Biochemist: The target is a Cupin 2 conserved barrel domain-containing protein: MLETAFNLTQSEVKLVENVLNRDHIQINHMILNQGEALPEHYANSNVYMVVLKGNLNLTLEEETARDYTAGHLVEIPFNLKMNVRNISQPTLELMVIKAPHPDKYPGEQGKSV

The starting antibody Fv, numbered sequentially along each heavy (HC) and light (LC) chain, is: VH: QVQLVQSGAEVKKPGSSVKVSCKASGGSINKLIISWVRQAPGQGLEWMGWIIPKFGLTNYAQKFQGRVIITADESSNTAYMELNSLKSEDTAVYYCAKDINQVKDYPSPPEITGFDIWGQGTMVTVSS VL: DIVLTQTPLSLPVSLGDQASISCRSSQSLVDYEANYMLHWYLQKPGQSPKLLIYKASNRASGVPDRFSGSGSGTDFTLKISRVEAEDLGVYFCSQTYDYERITFGAGTKLELK

The predicted pose of the binder on its target:
Amino acid sequence: MLETAFNLTQSEVKLVENVLNRDHIQINHMILNQGEALPEHYANSNVYMVVLKGNLNLTLEEETARDYTAGHLVEIPFNLKMNVRNISQPTLELMVIKAPHPDKYPGEQGKSV
Amino acid sequence: QVQLVQSGAEVKKPGSSVKVSCKASGGSINKLIISWVRQAPGQGLEWMGWIIPKFGLTNYAQKFQGRVIITADESSNTAYMELNSLKSEDTAVYYCAKDINQVKDYPSPPEITGFDIWGQGTMVTVSS
Amino acid sequence: DIVLTQTPLSLPVSLGDQASISCRSSQSLVDYEANYMLHWYLQKPGQSPKLLIYKASNRASGVPDRFSGSGSGTDFTLKISRVEAEDLGVYFCSQTYDYERITFGAGTKLELK
């Protein structure tokens, strides 16, 4: 086969999984149940969030939180503070794309000792 | 290999303060993320806070907020932990430790994973 | 704060035994990069703690392969395939999922019976 297919895990509980890891792109899949969130963090690359199901409640820096429903793609530049939450729906499902892979973001950023 | 060497044991009275030093060698403290962890006699480990010396960024455990001050001095390659208003319950061995991850080029929340290099510990005894 | 519950608190063994230590978290430790932010330390009497395992399953530099970590979400295990005398001491789990409120388990003492 010329293509490679990847299965997304189905889960009744919180899930964060790496689907694809390449130098130029990382793709994660996430499931958050109602009331769940990711820890507060800064975007470690250019981030693209695709809402597959539910409603993404997103706070960037000190701005007012915004909601995005299924079908939205949200672009988040490198190094913005992020709070990702599922406030209102039984399930939030996201594809989270980072380009390039965070470990390959230009400069000396992100390297571990 | 980075090494962390701490100041010597101290005996303090209740209500006083202590300042423990943690000198780095084999690398610049500005490449490190430094945490302070204490251990009361016969007890477990308790995280107190971290510092990213390169950016002067600190974060303190809620229990110690208002009593702990963590600082660093690039010129002496040394981190410090000061604990104020000492009580007998503060009697413990105080450790500094560096995170396995290197500090990032830009100010951001650190990626903190695990403490791979520890100082030898400093016994602080608080008694009247 | 995230509470880490270790079991057992004391584990008597004979040299050569397999040992297994559990750490249960009060909430999921999966972060936004699909890492399980649960780490294991060994503290021998009179010594500073030593990092054994980070991110649930990665051995730190210089740690023998008889040590292995596993688990996901809230349930984590440290295994020693064949206990040696140098392995005796107190094992702590720690979480950095909440890097603003880092916590440790109470410890598990591995001792000769």

Structural biologist: All structures and shifts in binding here are predictions, not measurements.

Biochemist: The first step combines LC Val30Ala, Tyr32Phe and Tyr97Leu. LC Val30 rests against target Lys14 and Val16, and LC Tyr32 against target His41, while LC Tyr97 hydrogen-bonds to target Lys14 and contacts Pro39. Is binding preserved?

Structural biologist: No, it's predicted to fall sharply. No reliable binding arrangement emerges, so the new contacts are unknown. Trimming three contacting side chains together may remove too much packing surface.

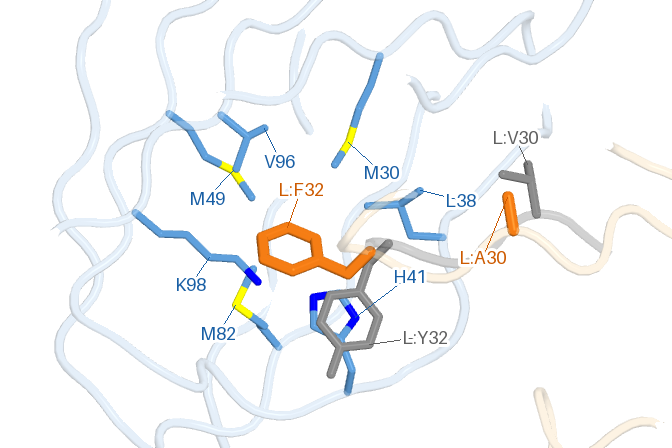
LC Tyr32Phe and Val30Ala, with old side chains gray, new ones orange and target residues, including Met30, Leu38 and His41, blue. Here and below, any dashes link polar atoms that lie close in one sampled model; some don't hold up in repeat predictions, and the text doesn't count them.

Biochemist: Next come HC Lys104Ser, HC Pro107Val and LC Glu33Val. The lysine grazes target Gly110, the proline has no stable contact, and the glutamate hydrogen-bonds to target Gln26 and Asn44 and salt-bridges to Lys98. Could these changes weaken the interaction?

Structural biologist: Yes, the predicted loss is large, and the antibody's placement is uncertain. Valine cannot replace the glutamate's polar bonds, a plausible cause, though the HC changes may contribute.

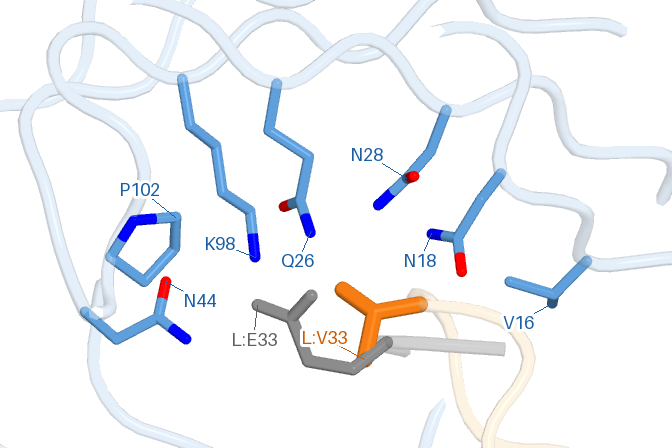
LC Glu33Val overlaid on the earlier design's pose, with target Gln26, Asn44 and Lys98.

Biochemist: HC Gln102 brushes target Ser112, HC Asp105 lies against the similarly charged target Glu108, and LC Ser28 skims target Lys14. Do HC Gln102Trp, HC Asp105His and LC Ser28Glu together favour or disfavour binding?

Structural biologist: They strongly disfavour it in the prediction, leaving no trustworthy complex. Any relief of charge repulsion is apparently outweighed, perhaps by tryptophan's bulk.

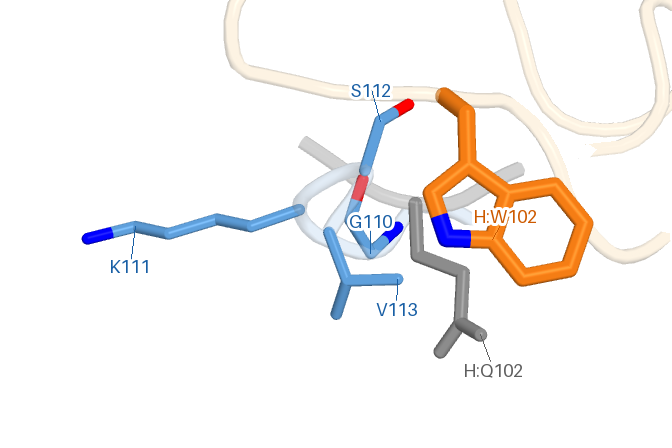
HC Gln102Trp with target Lys111, Ser112 and Val113.

Biochemist: Take HC Asp105Ser, HC Ser108Gly and LC Ala34Ile. On the target, the aspartate meets Glu108, the serine Tyr42, and the alanine Val16 and Glu17. Does binding hold up?

Structural biologist: No, computed binding is greatly reduced, with no dependable contacts to inspect. Isoleucine might crowd the target strand, while glycine could loosen the CDR-H3 loop.

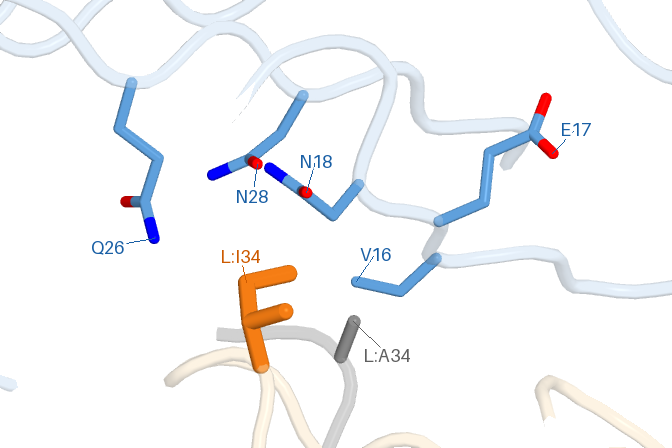
LC Ala34Ile with target Val16, Glu17 and Asn18.

Biochemist: HC Pro109 sits against target Tyr42, LC Val30 against target Lys14 and Val16, and LC Asp31 just reaches that same Val16. Could HC Pro109Phe with LC Val30Trp and Asp31Gln weaken binding?

Structural biologist: Yes, it's expected to weaken severely, and the complex is poorly defined. Large aromatic rings may not fit where compact proline and valine sit.

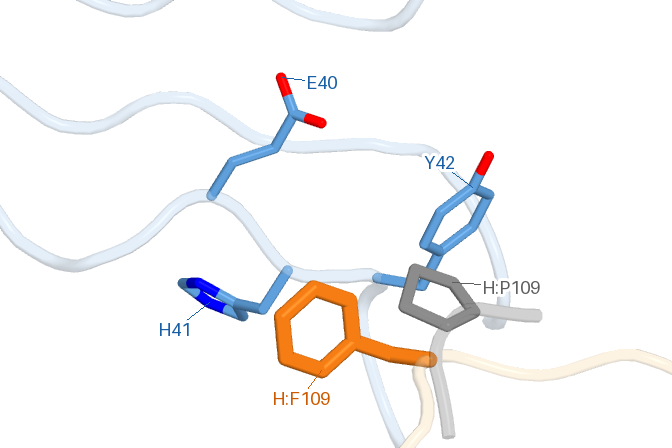
HC Pro109Phe overlaid on the earlier design's pose, with target Glu40, His41 and Tyr42.

Biochemist: Comment on HC Glu111Val alone, replacing a CDR-H3 glutamate that lightly touches target Ser112.

Structural biologist: It favours predicted binding, and this variant becomes the template for further changes. Valine makes no lasting target contact, but LC Lys55 now leans on target Val113. The benefit may be indirect, through how the loops settle in this particular design.

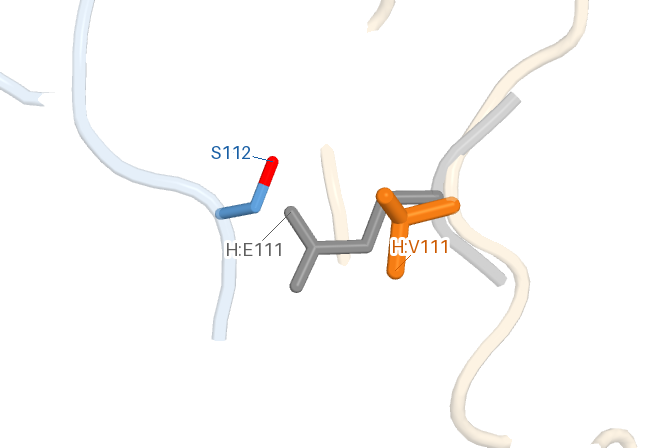
HC Glu111Val with target Ser112.

Biochemist: Now LC Asp31Phe, Ala34Phe and Tyr97Val. On the target, the aspartate grazes Val16 and Pro39, the alanine meets Val16 and Glu17, and the tyrosine bonds to Lys14 and rests on Pro39. Is binding preserved?

Structural biologist: No, modelled binding drops steeply, without a credible docking position. Two added phenyl rings could overfill the space between CDR-L1 and the target strand.

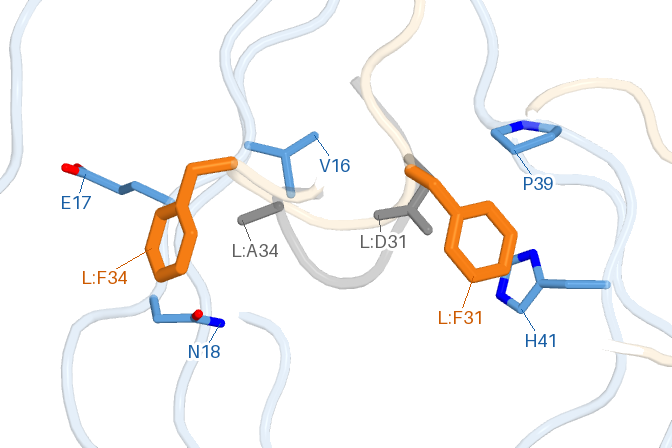
LC Ala34Phe and Asp31Phe overlaid on the earlier design's pose, with target Val16, Glu17 and Pro39.

Biochemist: HC Asn101 contacts target Ser112 and Val113, hydrogen-bonding to the latter's backbone. HC Asp105 skims target Gly107 and Glu108, and LC Tyr99 skims target Glu40 and Tyr42. Could HC Asn101Leu, HC Asp105Gly and LC Tyr99Phe weaken the interaction?

Structural biologist: Yes, greatly, by prediction. The antibody shifts, neither new HC residue keeps a stable contact, and the phenylalanine only brushes target Glu40. LC Lys55 also loses its packing and backbone hydrogen bond with target Val113. Leucine lacks asparagine's hydrogen-bonding amide, which may help release the target's tail.

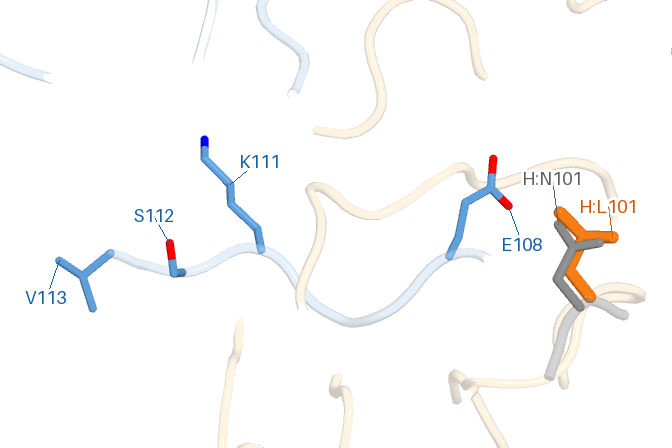
HC Asn101Leu with target Glu108, Ser112 and Val113.

Biochemist: HC Gln102 has no persistent target contact in this template. Does Gln102Ile favour or disfavour binding?

Structural biologist: It disfavours computed binding. Isoleucine makes no persistent contact either, so the contacts don't explain the loss.

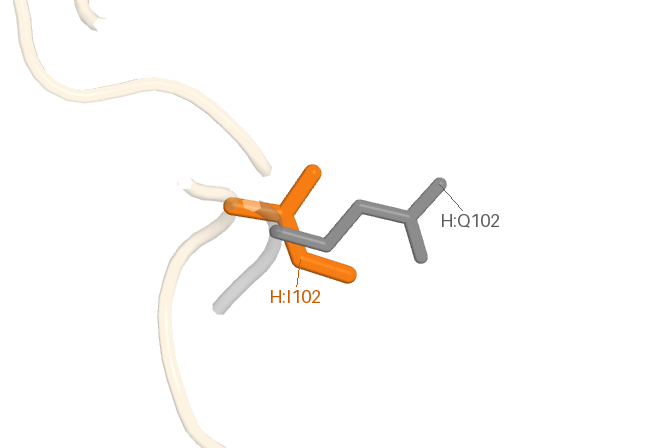
HC Gln102Ile, with no target residue close enough to draw.

Biochemist: Consider HC Asp105Ile with LC Ala34Val and Lys55Pro. The aspartate grazes target Gly107 and Glu108, the alanine meets target Val16 and Glu17, and the lysine holds target Val113 through packing and a backbone hydrogen bond. Is binding maintained?

Structural biologist: No, it's predicted to be far weaker, with the geometry unresolved. Proline cannot donate that hydrogen bond and may distort CDR-L2, while branched valine may crowd the target strand.

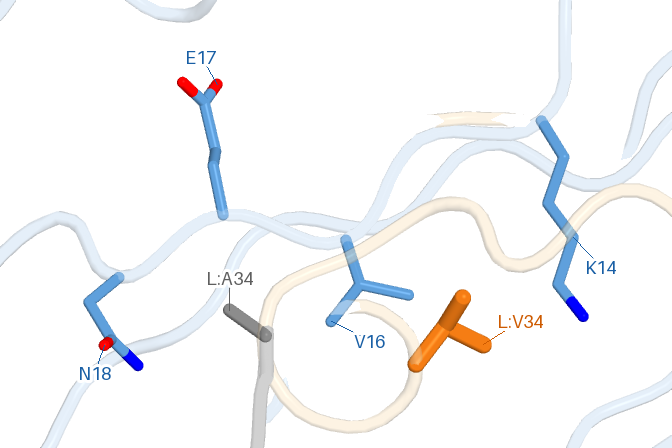
LC Ala34Val overlaid on the earlier design's pose, with target Val16 and Glu17.

Biochemist: HC Tyr106 lies against target Phe78 and Asn79. LC Asp31 lightly touches target Val16 and Pro39, as LC Tyr99 does target Glu40 and Tyr42. Might HC Tyr106Pro with LC Asp31Ser and Tyr99Ala weaken binding?

Structural biologist: Yes, a large loss is expected, and no convincing complex appears. Removing two aromatic rings probably costs packing, and proline could reshape CDR-H3.

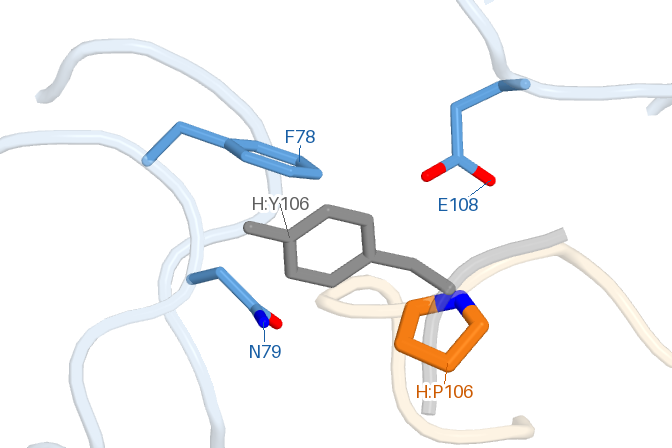
HC Tyr106Pro overlaid on the earlier design's pose, with target Phe78, Asn79 and Glu108.

Biochemist: Comment on HC Asn101Leu, HC Tyr106Leu and LC Tyr97Asp. The old residues engage, respectively, target Ser112 and Val113, Phe78 and Asn79, and Lys14 and Pro39.

Structural biologist: Together they heavily disfavour modelled binding, and the new contacts cannot be assigned. Disturbing three separate patches may be too much, but no single change can be blamed.

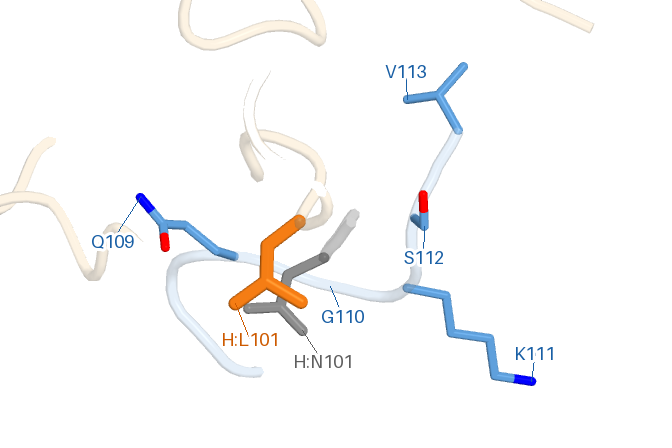
HC Asn101Leu with target Gln109, Ser112 and Val113.

Biochemist: This step combines HC Pro110Asp with LC Glu33Asp and Glu100Lys. The proline has no stable contact, LC Glu33 bonds to target Gln26, Asn44 and Lys98, and LC Glu100 sits near the similarly charged target Glu40. Is binding preserved?

Structural biologist: Preserved and improved in the prediction, so all three join the template. LC Lys100 salt-bridges to target Glu40. The shorter LC Asp33 keeps the bridge to target Lys98 but loses the other hydrogen bonds. HC Asp110 meets target His41. Elsewhere, HC Lys104 bonds to the backbone of target Gln109, HC Tyr106 touches that residue, and HC Asp105 settles against target Glu108, while HC Ser108 leaves target Tyr42. Turning repulsion into attraction at target Glu40 is a likely contributor, though its effect isn't isolated.

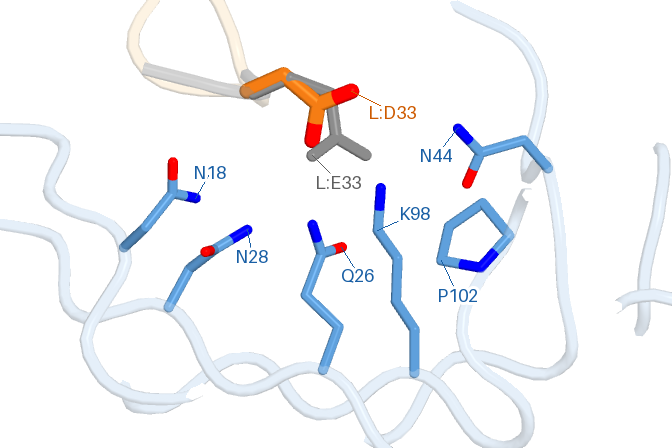
LC Glu33Asp with target Gln26, Asn44 and Lys98.

Biochemist: Now HC Leu57Lys, LC Met37Arg and the reversal HC Val111Glu. The valine brushes target Ser112, and the other two lack stable contacts. Could this weaken the interaction?

Structural biologist: Unlikely; it's predicted to strengthen it, and this becomes the template. HC Glu111 hydrogen-bonds to target Ser112, HC Lys57 grazes target Tyr42, and LC Arg37 has no lasting target contact. HC Asp110 gains packing and a backbone hydrogen bond with target Tyr42, while HC Lys104 and Tyr106 release target Gln109. Glutamate may suit these altered surroundings better than the original ones, or the other changes may supply the gain.

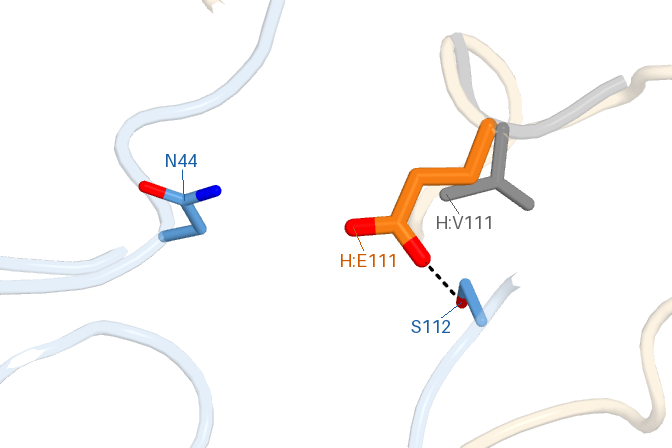
HC Val111Glu with target Asn44 and Ser112.

Biochemist: LC Tyr32 contacts target Pro39 and His41, and its backbone bonds to target Asn28. LC Tyr97 rests on target Pro39 and bonds to Lys14 and the Ala37 backbone. LC Tyr99 packs against and bonds to target Glu40. Do LC Tyr32Gln, Tyr97Val and Tyr99His favour or disfavour binding?

Structural biologist: Neither; computed binding is about the same, so the template stays. LC Gln32 keeps its contacts with target Asn28 and His41, LC Val97 with target Pro39, and LC His99 with target Glu40. The hydrogen bonds from LC positions 97 and 99 disappear, as does HC Asp110's packing against target Tyr42. Those bonds appear dispensable in this template, perhaps because enough packing remains.

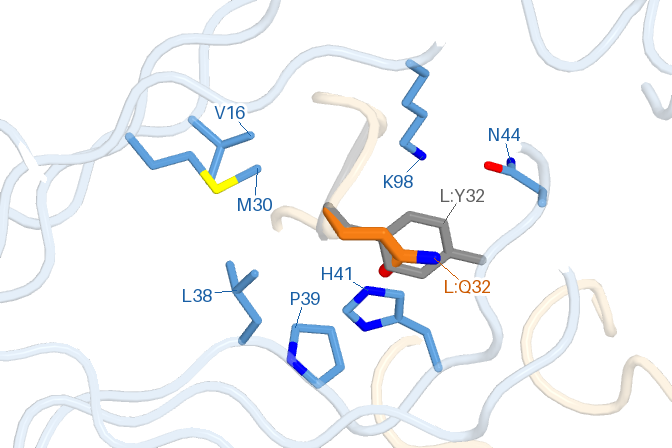
LC Tyr32Gln with target Pro39, His41 and Asn44.

Biochemist: Which design is best overall?

Structural biologist: The current template, predicted to bind far better than the start: VH: QVQLVQSGAEVKKPGSSVKVSCKASGGSINKLIISWVRQAPGQGLEWMGWIIPKFGKTNYAQKFQGRVIITADESSNTAYMELNSLKSEDTAVYYCAKDINQVKDYPSPDEITGFDIWGQGTMVTVSS VL: DIVLTQTPLSLPVSLGDQASISCRSSQSLVDYDANYRLHWYLQKPGQSPKLLIYKASNRASGVPDRFSGSGSGTDFTLKISRVEAEDLGVYFCSQTYDYKRITFGAGTKLELK

It carries HC Leu57Lys and Pro110Asp with LC Glu33Asp, Met37Arg and Glu100Lys. HC position 111 is glutamate again.

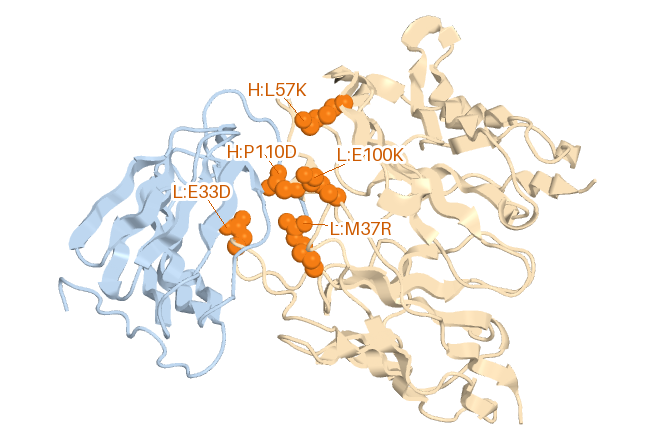
The whole final complex, with the target pale blue, the binder pale orange and side chains that differ from the start as orange spheres.

Biochemist: What does this target want from a binder?

Structural biologist: The predictions favour complementary charges: an acid at LC 33 for target Lys98, and lysines at LC 100 and HC 104 for target Glu40 and Glu108. They also favour hydrogen-bonding side chains around the target's tail, with HC Asn101 and LC Lys55 holding the Val113 backbone. HC Pro109 and Asp110 fit against target Tyr42, and aromatic HC Tyr106 covers target Phe78 and Asn79. Compact side chains at LC 30 and 34 suit the strand around target Val16, whereas LC 32, 97 and 99 accept some smaller replacements that keep their packing.

Avoid bulk against that strand, an acid facing target Glu40, loss of the polar groups holding the tail, and isoleucine at HC 102. Most of these preferences are inferred from grouped changes, so each residue's share remains uncertain.